The target was a DUF2508 family protein from Brevibacillus, or possibly one domain of it. Its binding site lay along two helical stretches, where nonpolar side chains were interspersed with polar and charged ones.

Target sequence: MIPRALRKLEFAKRGEQMKDLAQTLALLSDQEITLIRKVETCEAYLTIIFAYTEQEGHNYHLVAIEEIMKAVCALQCAWLTDLYHIRLEKAFITNRLQHERGVEQ

The binder was a nanobody of 118 residues, with this starting sequence: EVQLVESGGRLVRTGGSLRLSCAASGSTVSIMVMGWFRQAPGKEREVVALIHWGVGYPYHADFVKGRFTISRDNAKNTVYLQMNSLKPEDTAVYYCAAMTRSSLDDYWGQGTQVTVSS

The predicted pose of the binder on its target:
């Protein structure tokens, strides 16, 4: 009577939690891709600025060039911090999903 | 392929100072950023400081507010964390981290314990 109905409810609740975790993992994966591209963009521009400064920096205000590079590094570090947190959260969810699937096998 | 070895963690009194070191070895030419994270018991691991390897620009988390200073020695592939005005709240395991350019893979040391007593 009640124990059978409770088992069906618990089964449905587990199914909904696994669906929610998979949807969250997909969202986090999209966010990770965006963050990776942002960090790579910063690195590419730092490389270009560094190379241009080596060749042409004597024609410009060197302290201003340093401030520009600092601003790009600060932004890159903020996005790296976000990327780190996304990767940690994804690892937790992935481990949870693998555990639930391994129990079925 | 990057190996990180931290050192310098120990017990210090409130208001004291400590310097952490992290030496990198292996495929170090690919390092983009190195730095320090920390984790207190029951808390999430958090960024303390990062330094961009090529440019040498440091980033410090707001909660260290000029008390901690990250620096590097590229010739030794080593990053340092100078920790001043230590508080009991700074008690944690401190982890060295490195991120590489091509894959943004992150590498971690084993951690070094810092304990700040009253």
């Amino acid at each position: 009577m009640i124990p059978r109905a409770l088992r069906k409810l618990e089964f449905a609740k587990r199914g909904e939690q696994m669906k929610d975790l998979a949807q969250t993992l997909a969202l986090l994966s999209d966010q990770e891709i965006t963050l990776i591209r942002k960090v790579e963009t910063c690195e590419a521009y730092l490389t270009i600025i560094f190379a241009y400064t080596e060749q042409e920096g004597h024609n410009y205000h060197l302290v201003a060039i340093e401030e520009i590079m600092k601003a790009v590094c600060a932004l890159q570090c903020a996005w790296l911090t976000d990327l780190y947190h996304i990767r940690l959260e994804k690892a937790f969810i992935t481990n949870r999903l693998q555990h639930e699937r391994g129990v079925e096998q | 392929e990057v190996q990180l070895v931290e050192s310098g963690g120990r017990l210090v009194r409130t208001g004291g100072s400590l310097r952490l070191s992290c030496a990198a070895s292996g495929s170090t030419v690919s390092i983009m950023v190195m730095g320090w994270f920390r984790q207190a018991p029951g808390k999430e691991r958090e960024v303390v400081a990062l330094i961009h390897w090529g440019v040498g620009y440091p980033y410090h988390a707001d909660f260290v507010k000029g008390r901690f200073t990250i620096s590097r020695d590229n010739a030794k592939n080593t990053v340092y964390l100078q920790m001043n005005s230590l508080k009991p709240e700074d008690t944690a395991v401190y982890y060295c981290a490195a991120m590489t350019r091509s894959s943004l893979d992150d590498y971690w040391g084993q951690g070094t314990q810092v304990t700040v007593s009253s």

All structures and binding outcomes described here were predicted by computer, and none was measured. Residues are numbered sequentially along each chain, without an antibody numbering scheme.

On the target, one stretch of the site ran from Ile36 to Phe50 and the other from Met69 to Leu88. All three of the nanobody's binding loops (CDR1, CDR2 and CDR3) touched this surface, as did part of its framework. Each mutant was built from the current lead, the best design up to that point, and compared with it.

The first mutant changed Met99 to Ser in CDR3. In simulations of the complex, it was predicted to bind far less favorably than the starting design. Met99 had rested against target Leu80, whereas the mutant could not be placed on the target with confidence. Serine is short and polar, so it probably left that nonpolar surface uncovered.

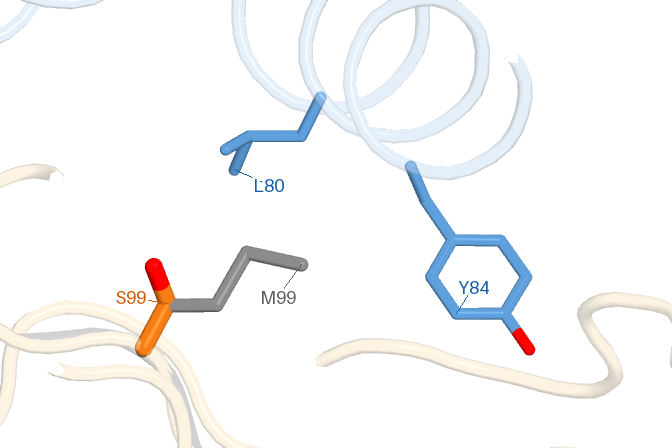
Met99 to Ser, overlaid on the lead's pose near target Leu80 and Tyr84, with the old side chain gray, the new one orange and target residues blue. Throughout, dashed lines are the polar contacts of just the one model drawn; some don't hold up in repeat predictions, and the text doesn't count them.

The next mutant combined Tyr57 to Lys in CDR2 with Arg101 to Pro in CDR3. It was predicted to be a far weaker hit than the current lead. Tyr57 had lain across target Lys70, Cys73 and Ala74, and Arg101 had formed a salt bridge with target Glu43. No reliable binding position emerged. The loss of the ring, the loss of the bridge or proline's restriction of the backbone could each have contributed.

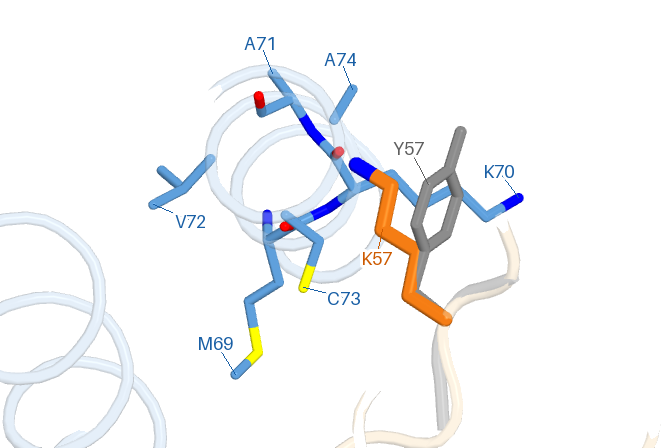
Tyr57 to Lys, overlaid on the lead's pose beside target Met69 through Ala74.

Arg101 was then changed to Asn, and the mutant's modelled binding underperformed that of the current lead. Arginine had both leaned on target Glu43 and paired with its charge, but asparagine made no lasting contact with the target. A short, neutral amide apparently could not replace a long, positive side chain.

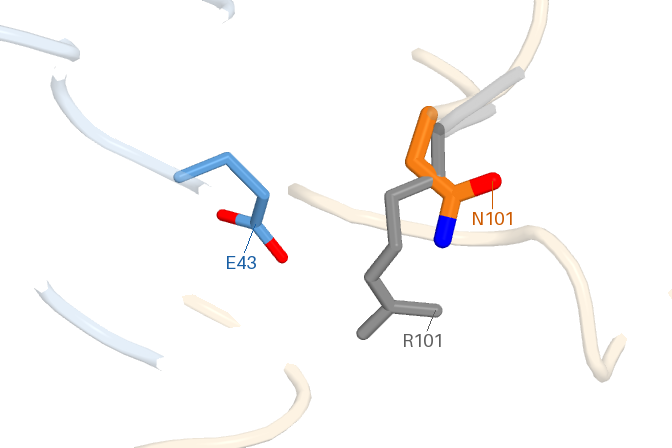
Arg101 to Asn, shown with target Glu43.

Changing His52 to Arg in CDR2 gave a mutant expected to bind far less favorably than the current lead. His52 had hydrogen-bonded to target Glu43 while sitting against target Leu46 and Cys73. With arginine, the arrangement of the complex was uncertain. Although its charge complements glutamate, arginine may not have fitted a space suited to a compact ring.

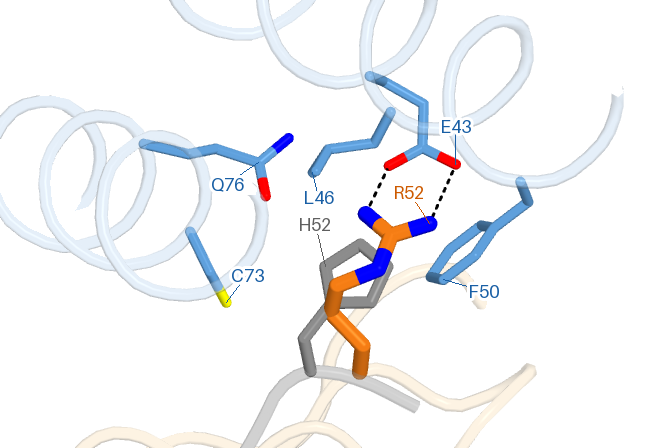
His52 to Arg among target Glu43, Leu46, Phe50, Cys73 and Gln76.

The binder with Tyr57 changed to Asp was a far weaker predicted hit than the current lead. No dependable complex was obtained, even though target Lys70 offered an opposite charge nearby. This suggested that the broad contact of tyrosine with target Lys70, Cys73 and Ala74 mattered more than a possible ion pair.

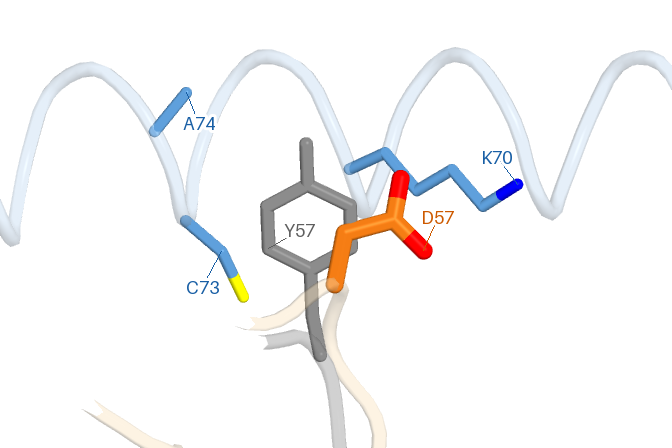
Tyr57 to Asp, superimposed on the lead's pose with target Lys70, Cys73 and Ala74.

With Leu50 changed to Tyr in CDR2, computed binding fell far short of the current lead's. Leucine had touched target Cys77, and the mutant had no well-defined position on the target. The larger, rigid ring may have crowded the helix there.

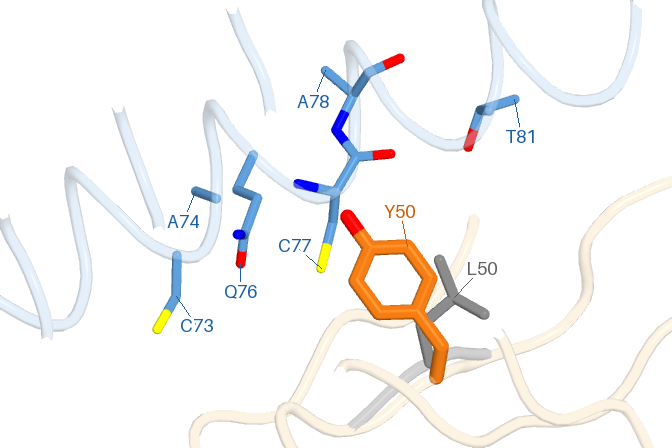
Leu50 to Tyr, superimposed on the lead's pose near target Cys73, Ala74, Cys77 and Thr81.

Another mutant changed Asp106 to Trp in CDR3. In simulations it was predicted to bind more favorably than the current lead, and the edit was carried forward. Aspartate had only grazed target Tyr84 and Arg87, and tryptophan merely brushed Tyr84, so direct contact explained little. The gains appeared elsewhere: binder Asp105 formed a salt bridge with target Arg87, binder Leu104 reached target Glu40, and binder Val55 met target Leu46. The edit may have helped the loop, and the nanobody with it, settle differently against the helices.

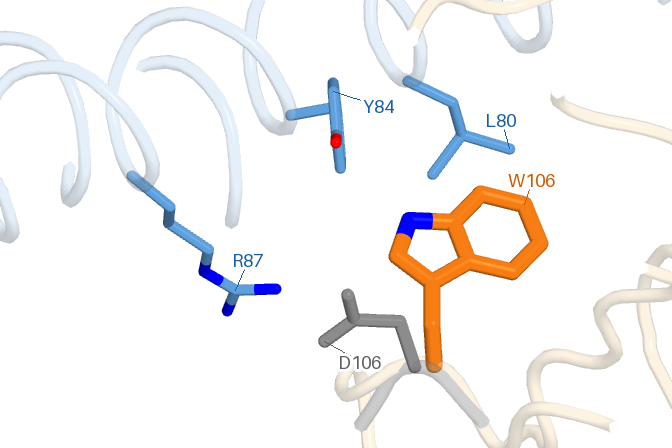
Asp106 to Trp, shown with target Leu80, Tyr84 and Arg87.

On this new lead, His52 was changed to Gln, giving a far weaker predicted hit. The mutant could not be positioned reliably. Glutamine can donate a hydrogen bond, as histidine had to target Glu43, but it lacks the ring that lay against target Leu46 and Cys73. Together with the arginine result, this implied that position 52 depended on shape as well as polarity.

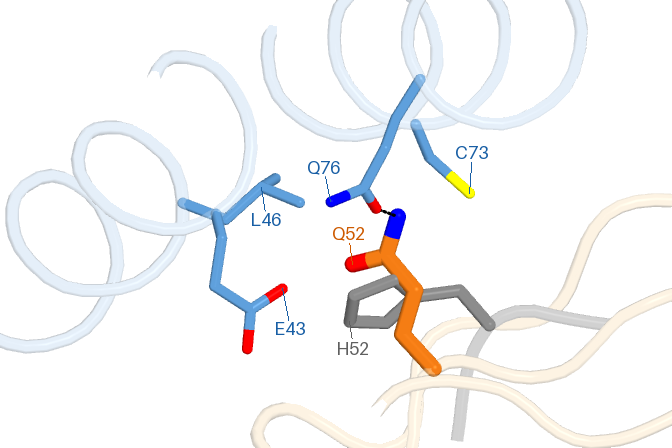
His52 to Gln among target Glu43, Leu46, Cys73 and Gln76.

When Arg101 was changed to Tyr, modelled binding greatly underperformed that of the current lead. No convincing complex formed. Tyrosine is large and can hydrogen-bond, but it cannot make a salt bridge with target Glu43, which again pointed to a need for positive charge on a long side chain.

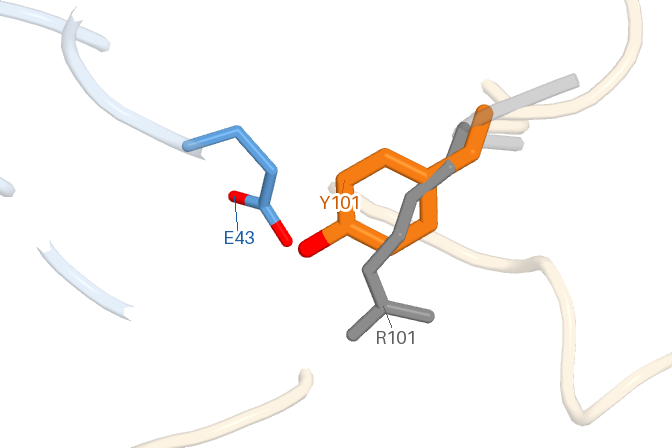
Arg101 to Tyr, overlaid on the lead's pose beside target Glu43.

Next, Gly54 was changed to Arg in CDR2. The mutant was predicted to bind more favorably and became the current lead. Glycine, having no side chain, had scarcely reached target Phe50. Arginine lay against that ring, hydrogen-bonded to target Thr47 and added a salt bridge to target Glu43. Its nonpolar stem and charged tip seemed well matched to this mixed surface, enough to outweigh the lost contact between binder Leu50 and target Cys77.

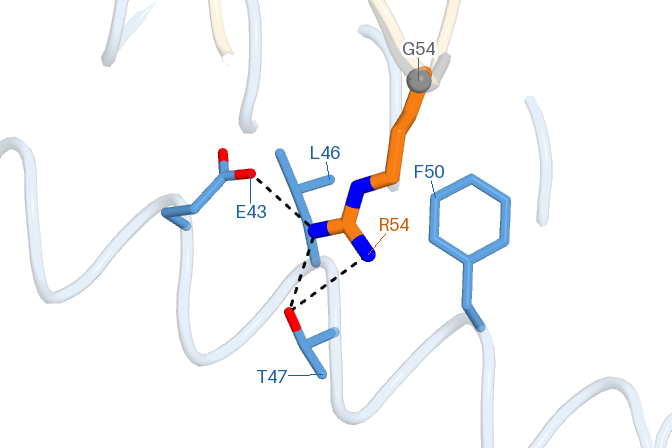
Gly54 to Arg, shown with target Glu43, Leu46, Thr47 and Phe50.

Two CDR1 edits were then made together, Val29 to Ser and Val33 to Ile. This binder was a stronger predicted hit than the current lead, and both edits were kept. Position 29 had no persistent contact with the target before or after, and position 33 touched target Leu80 in both forms. Binder Met32 even lost its contacts with target Gln76 and Leu80. The contacts therefore did not explain the gain, and this mutant alone could not assign it to either edit.

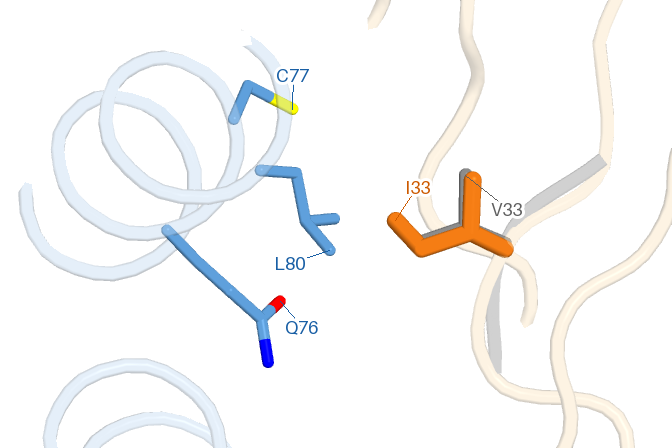
Val33 to Ile, shown with target Gln76, Cys77 and Leu80.

With Tyr57 changed to Arg, computed binding lagged far behind that of the current lead. The packing on target Lys70, Cys73 and Ala74 gave way to an uncertain placement of the whole nanobody. Repulsion from Lys70 was possible, but aspartate had also fared badly, so loss of the aromatic ring was the simpler explanation.

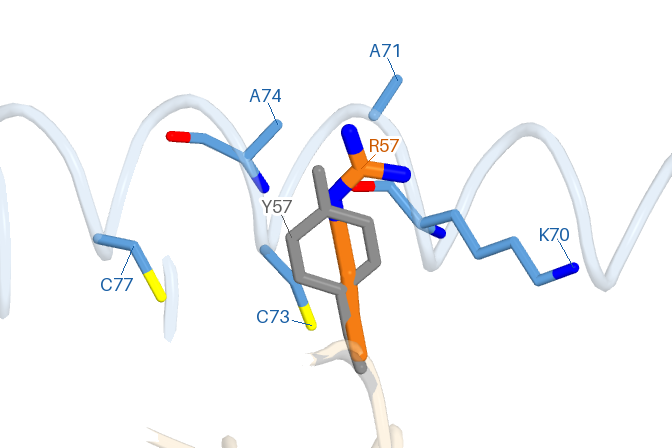
Tyr57 to Arg, overlaid on the lead's pose near target Lys70, Cys73, Ala74 and Cys77.

A double mutant in CDR3 changed Arg101 to Tyr and Leu104 to Asp. From simulations it was expected to bind far less favorably than the current lead, and it yielded no trustworthy structure of the complex. Leu104 had nestled against target Ile36, Val39 and Glu40, a nonpolar and acidic patch likely to disfavor aspartate. However, replacing Arg101 with tyrosine had already been very costly alone, so the share due to Asp104 was unknown.

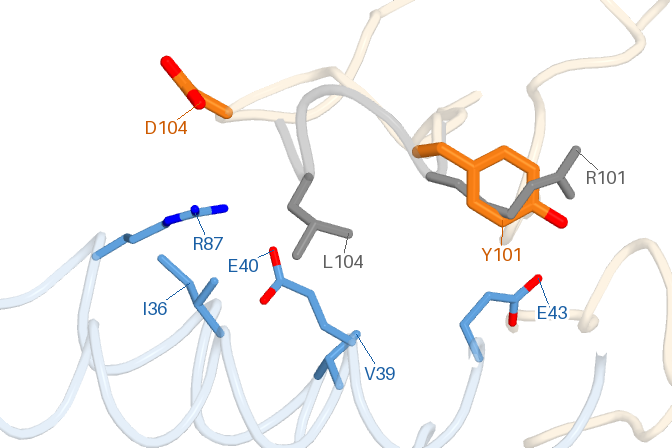
Leu104 to Asp and Arg101 to Tyr, overlaid on the lead's pose with target Ile36, Val39, Glu40, Glu43 and Arg87.

Changing Ile33 back to Val gave a predicted hit comparable to the current lead, which kept its isoleucine. Either side chain touched target Leu80, and with valine binder Met32 regained its own contact there. The extra carbon thus seemed to matter little. By inference, the earlier CDR1 gain owed more to Ser29, although its mechanism remained unclear.

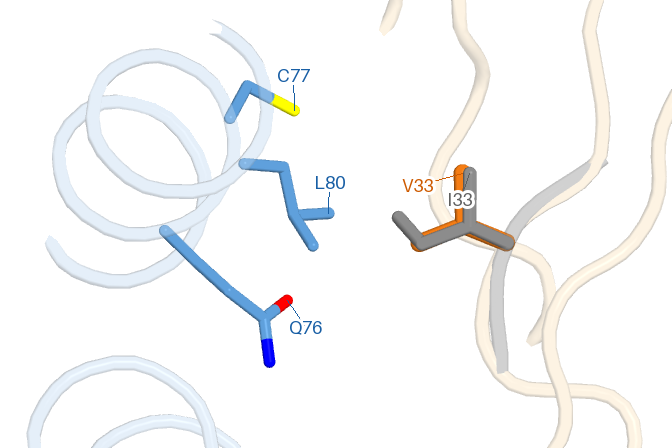
Ile33 to Val, shown with target Gln76, Cys77 and Leu80.

Val55 to Ile in CDR2 was then paired with Leu104 to Gln. The mutant's modelled binding greatly underperformed that of the current lead. Ile55 kept valine's contacts with target Leu46, Phe50, Met69 and Cys73, and binder Leu50 returned to target Cys77. Gln104 retained the backbone hydrogen bond to target Arg87 but no longer lay against target Ile36, Val39 or Glu40. That lost packing was the likelier cause, though a cost from the bulkier Ile55 could not be excluded.

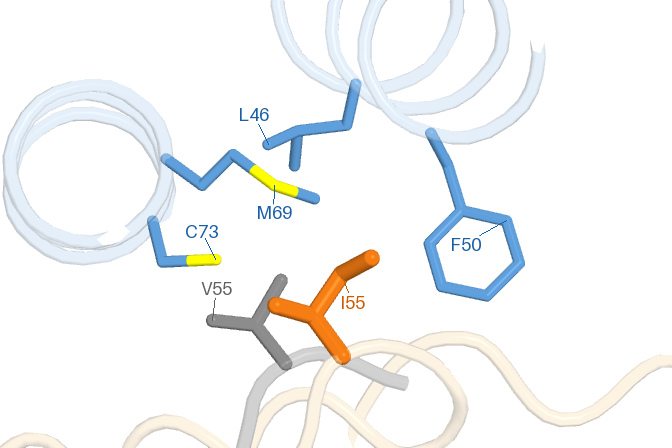
Val55 to Ile among target Leu46, Phe50, Met69 and Cys73.

The mutant with Tyr57 changed to Ile was predicted to bind far less favorably than the current lead. Isoleucine still touched target Lys70 and Cys73 but exchanged Ala74 for Met69. Although binder Leu50 regained target Cys77, binder Arg54 lost its salt bridge to target Glu43, and binder Leu104 lost target Ile36. Nonpolar character alone was apparently insufficient, and the flat tyrosine ring may have helped align distant parts of the interface.

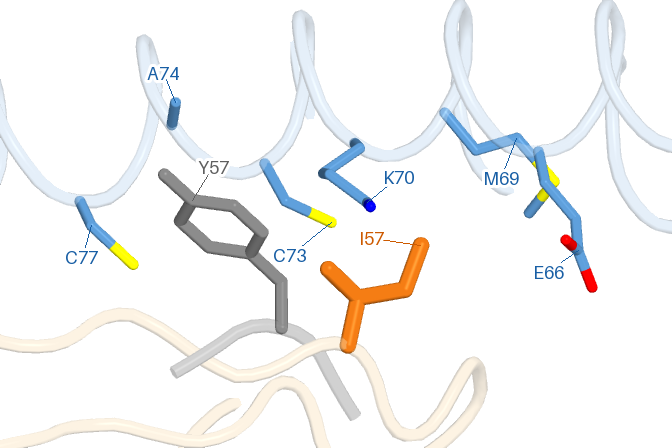
Tyr57 to Ile near target Met69, Lys70, Cys73 and Ala74.

A binder carrying Tyr59 to Met in CDR2 and Met99 to Ile in CDR3 was a weaker predicted hit than the current lead. Met59 kept the contact with target Cys77 and added target Ala74, Ile99 still met target Leu80, and binder Leu50 again touched target Cys77. These contacts did not account for the decline, which could have come from either edit. Touching more residues did not guarantee a better fit.

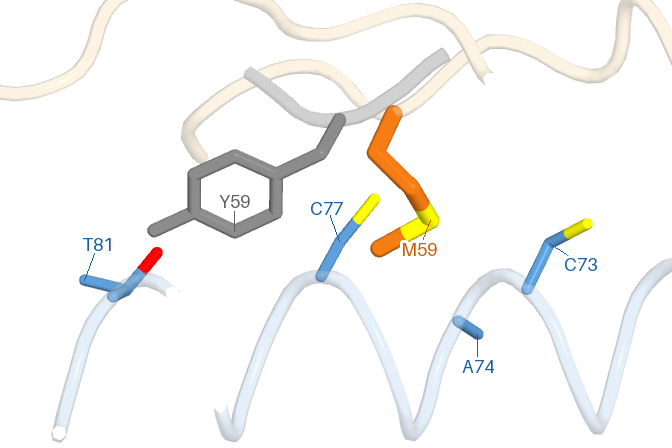
Tyr59 to Met, shown with target Cys73, Ala74, Cys77 and Thr81.

When Tyr57 to Ile was combined with Leu104 to Asp, computed binding fell far below that of the current lead. Ile57 alone had been very unfavorable but had still allowed a defined complex, whereas this pair did not. The difference suggested a further penalty for bringing a negative charge toward target Ile36, Val39 and Glu40.

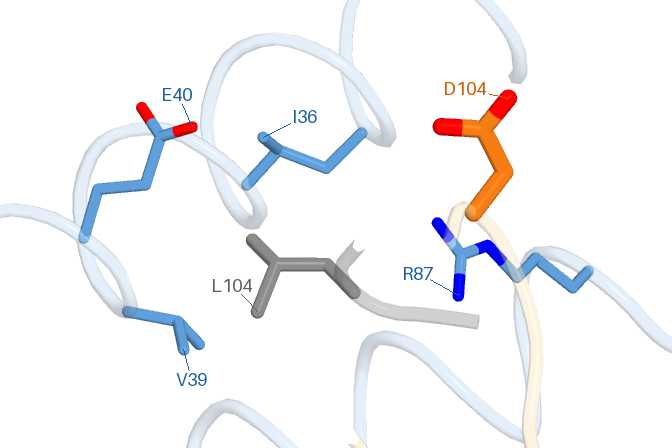
Leu104 to Asp, superimposed on the lead's pose with target Ile36, Val39, Glu40 and Arg87.

A mutant with Arg54 changed to Thr and Leu104 to Tyr was predicted to bind less favorably than the current lead. Tyr104 preserved leucine's contacts with target Ile36, Val39, Glu40 and Arg87. Thr54 still touched target Phe50 but made neither the salt bridge to target Glu43 nor the hydrogen bond to target Thr47. Binder His52 also lost a hydrogen bond it had been making to target Gln76. These polar losses were a plausible cause, although neither edit was tested alone.

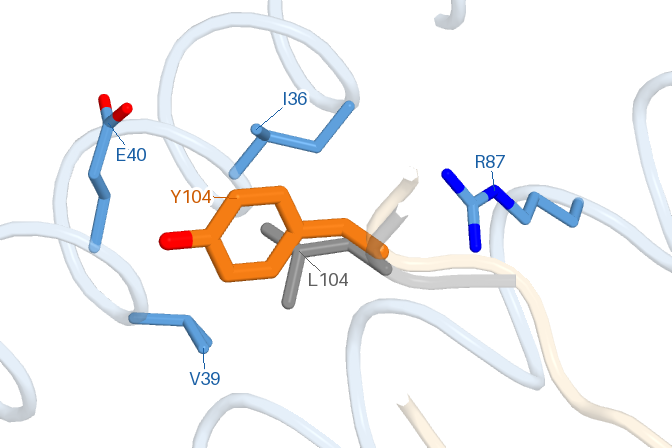
Leu104 to Tyr, shown with target Ile36, Val39, Glu40 and Arg87.

The best design overall thus carried Val29 to Ser, Val33 to Ile, Gly54 to Arg and Asp106 to Trp. Its predicted binding was far better than that of the starting design, and its interface was modelled with moderate confidence.

Final sequence: EVQLVESGGRLVRTGGSLRLSCAASGSTSSIMIMGWFRQAPGKEREVVALIHWRVGYPYHADFVKGRFTISRDNAKNTVYLQMNSLKPEDTAVYYCAAMTRSSLDWYWGQGTQVTVSS

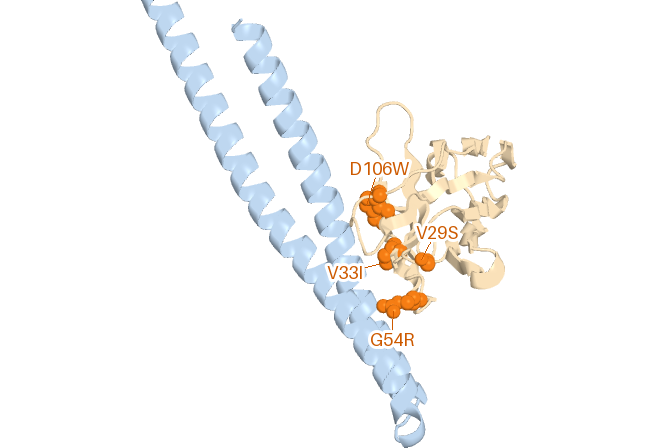
The whole final complex, with the target pale blue, the binder pale orange and the side chains that differ from the start as orange spheres.

Taken together, the predictions favored a binder that surrounded target Glu43 with complementary partners: long, positive arginines at positions 54 and 101, and a compact, hydrogen-bonding histidine at 52. Around this polar center they favored well-fitted packing. Binder Tyr57 laid an aromatic ring across target Lys70, Cys73 and Ala74, and binder Val55 sat among target Leu46, Phe50, Met69 and Cys73. Binder Tyr59 covered target Cys77, while binder Met99 and either valine or isoleucine at 33 covered target Leu80.

At the other end of the site, the preferred design placed nonpolar Leu104 against target Ile36 and Val39, held target Arg87 through the Leu104 backbone and Asp105, and set framework Phe37 and Trp108 against target Tyr84. Binder Trp106, and probably Ser29, appeared to help indirectly. The predictions argued against replacing binder His52, Tyr57 or Arg101, against a bulky ring at 50 or a small polar residue at 99, and, less certainly, against aspartate or glutamine at 104.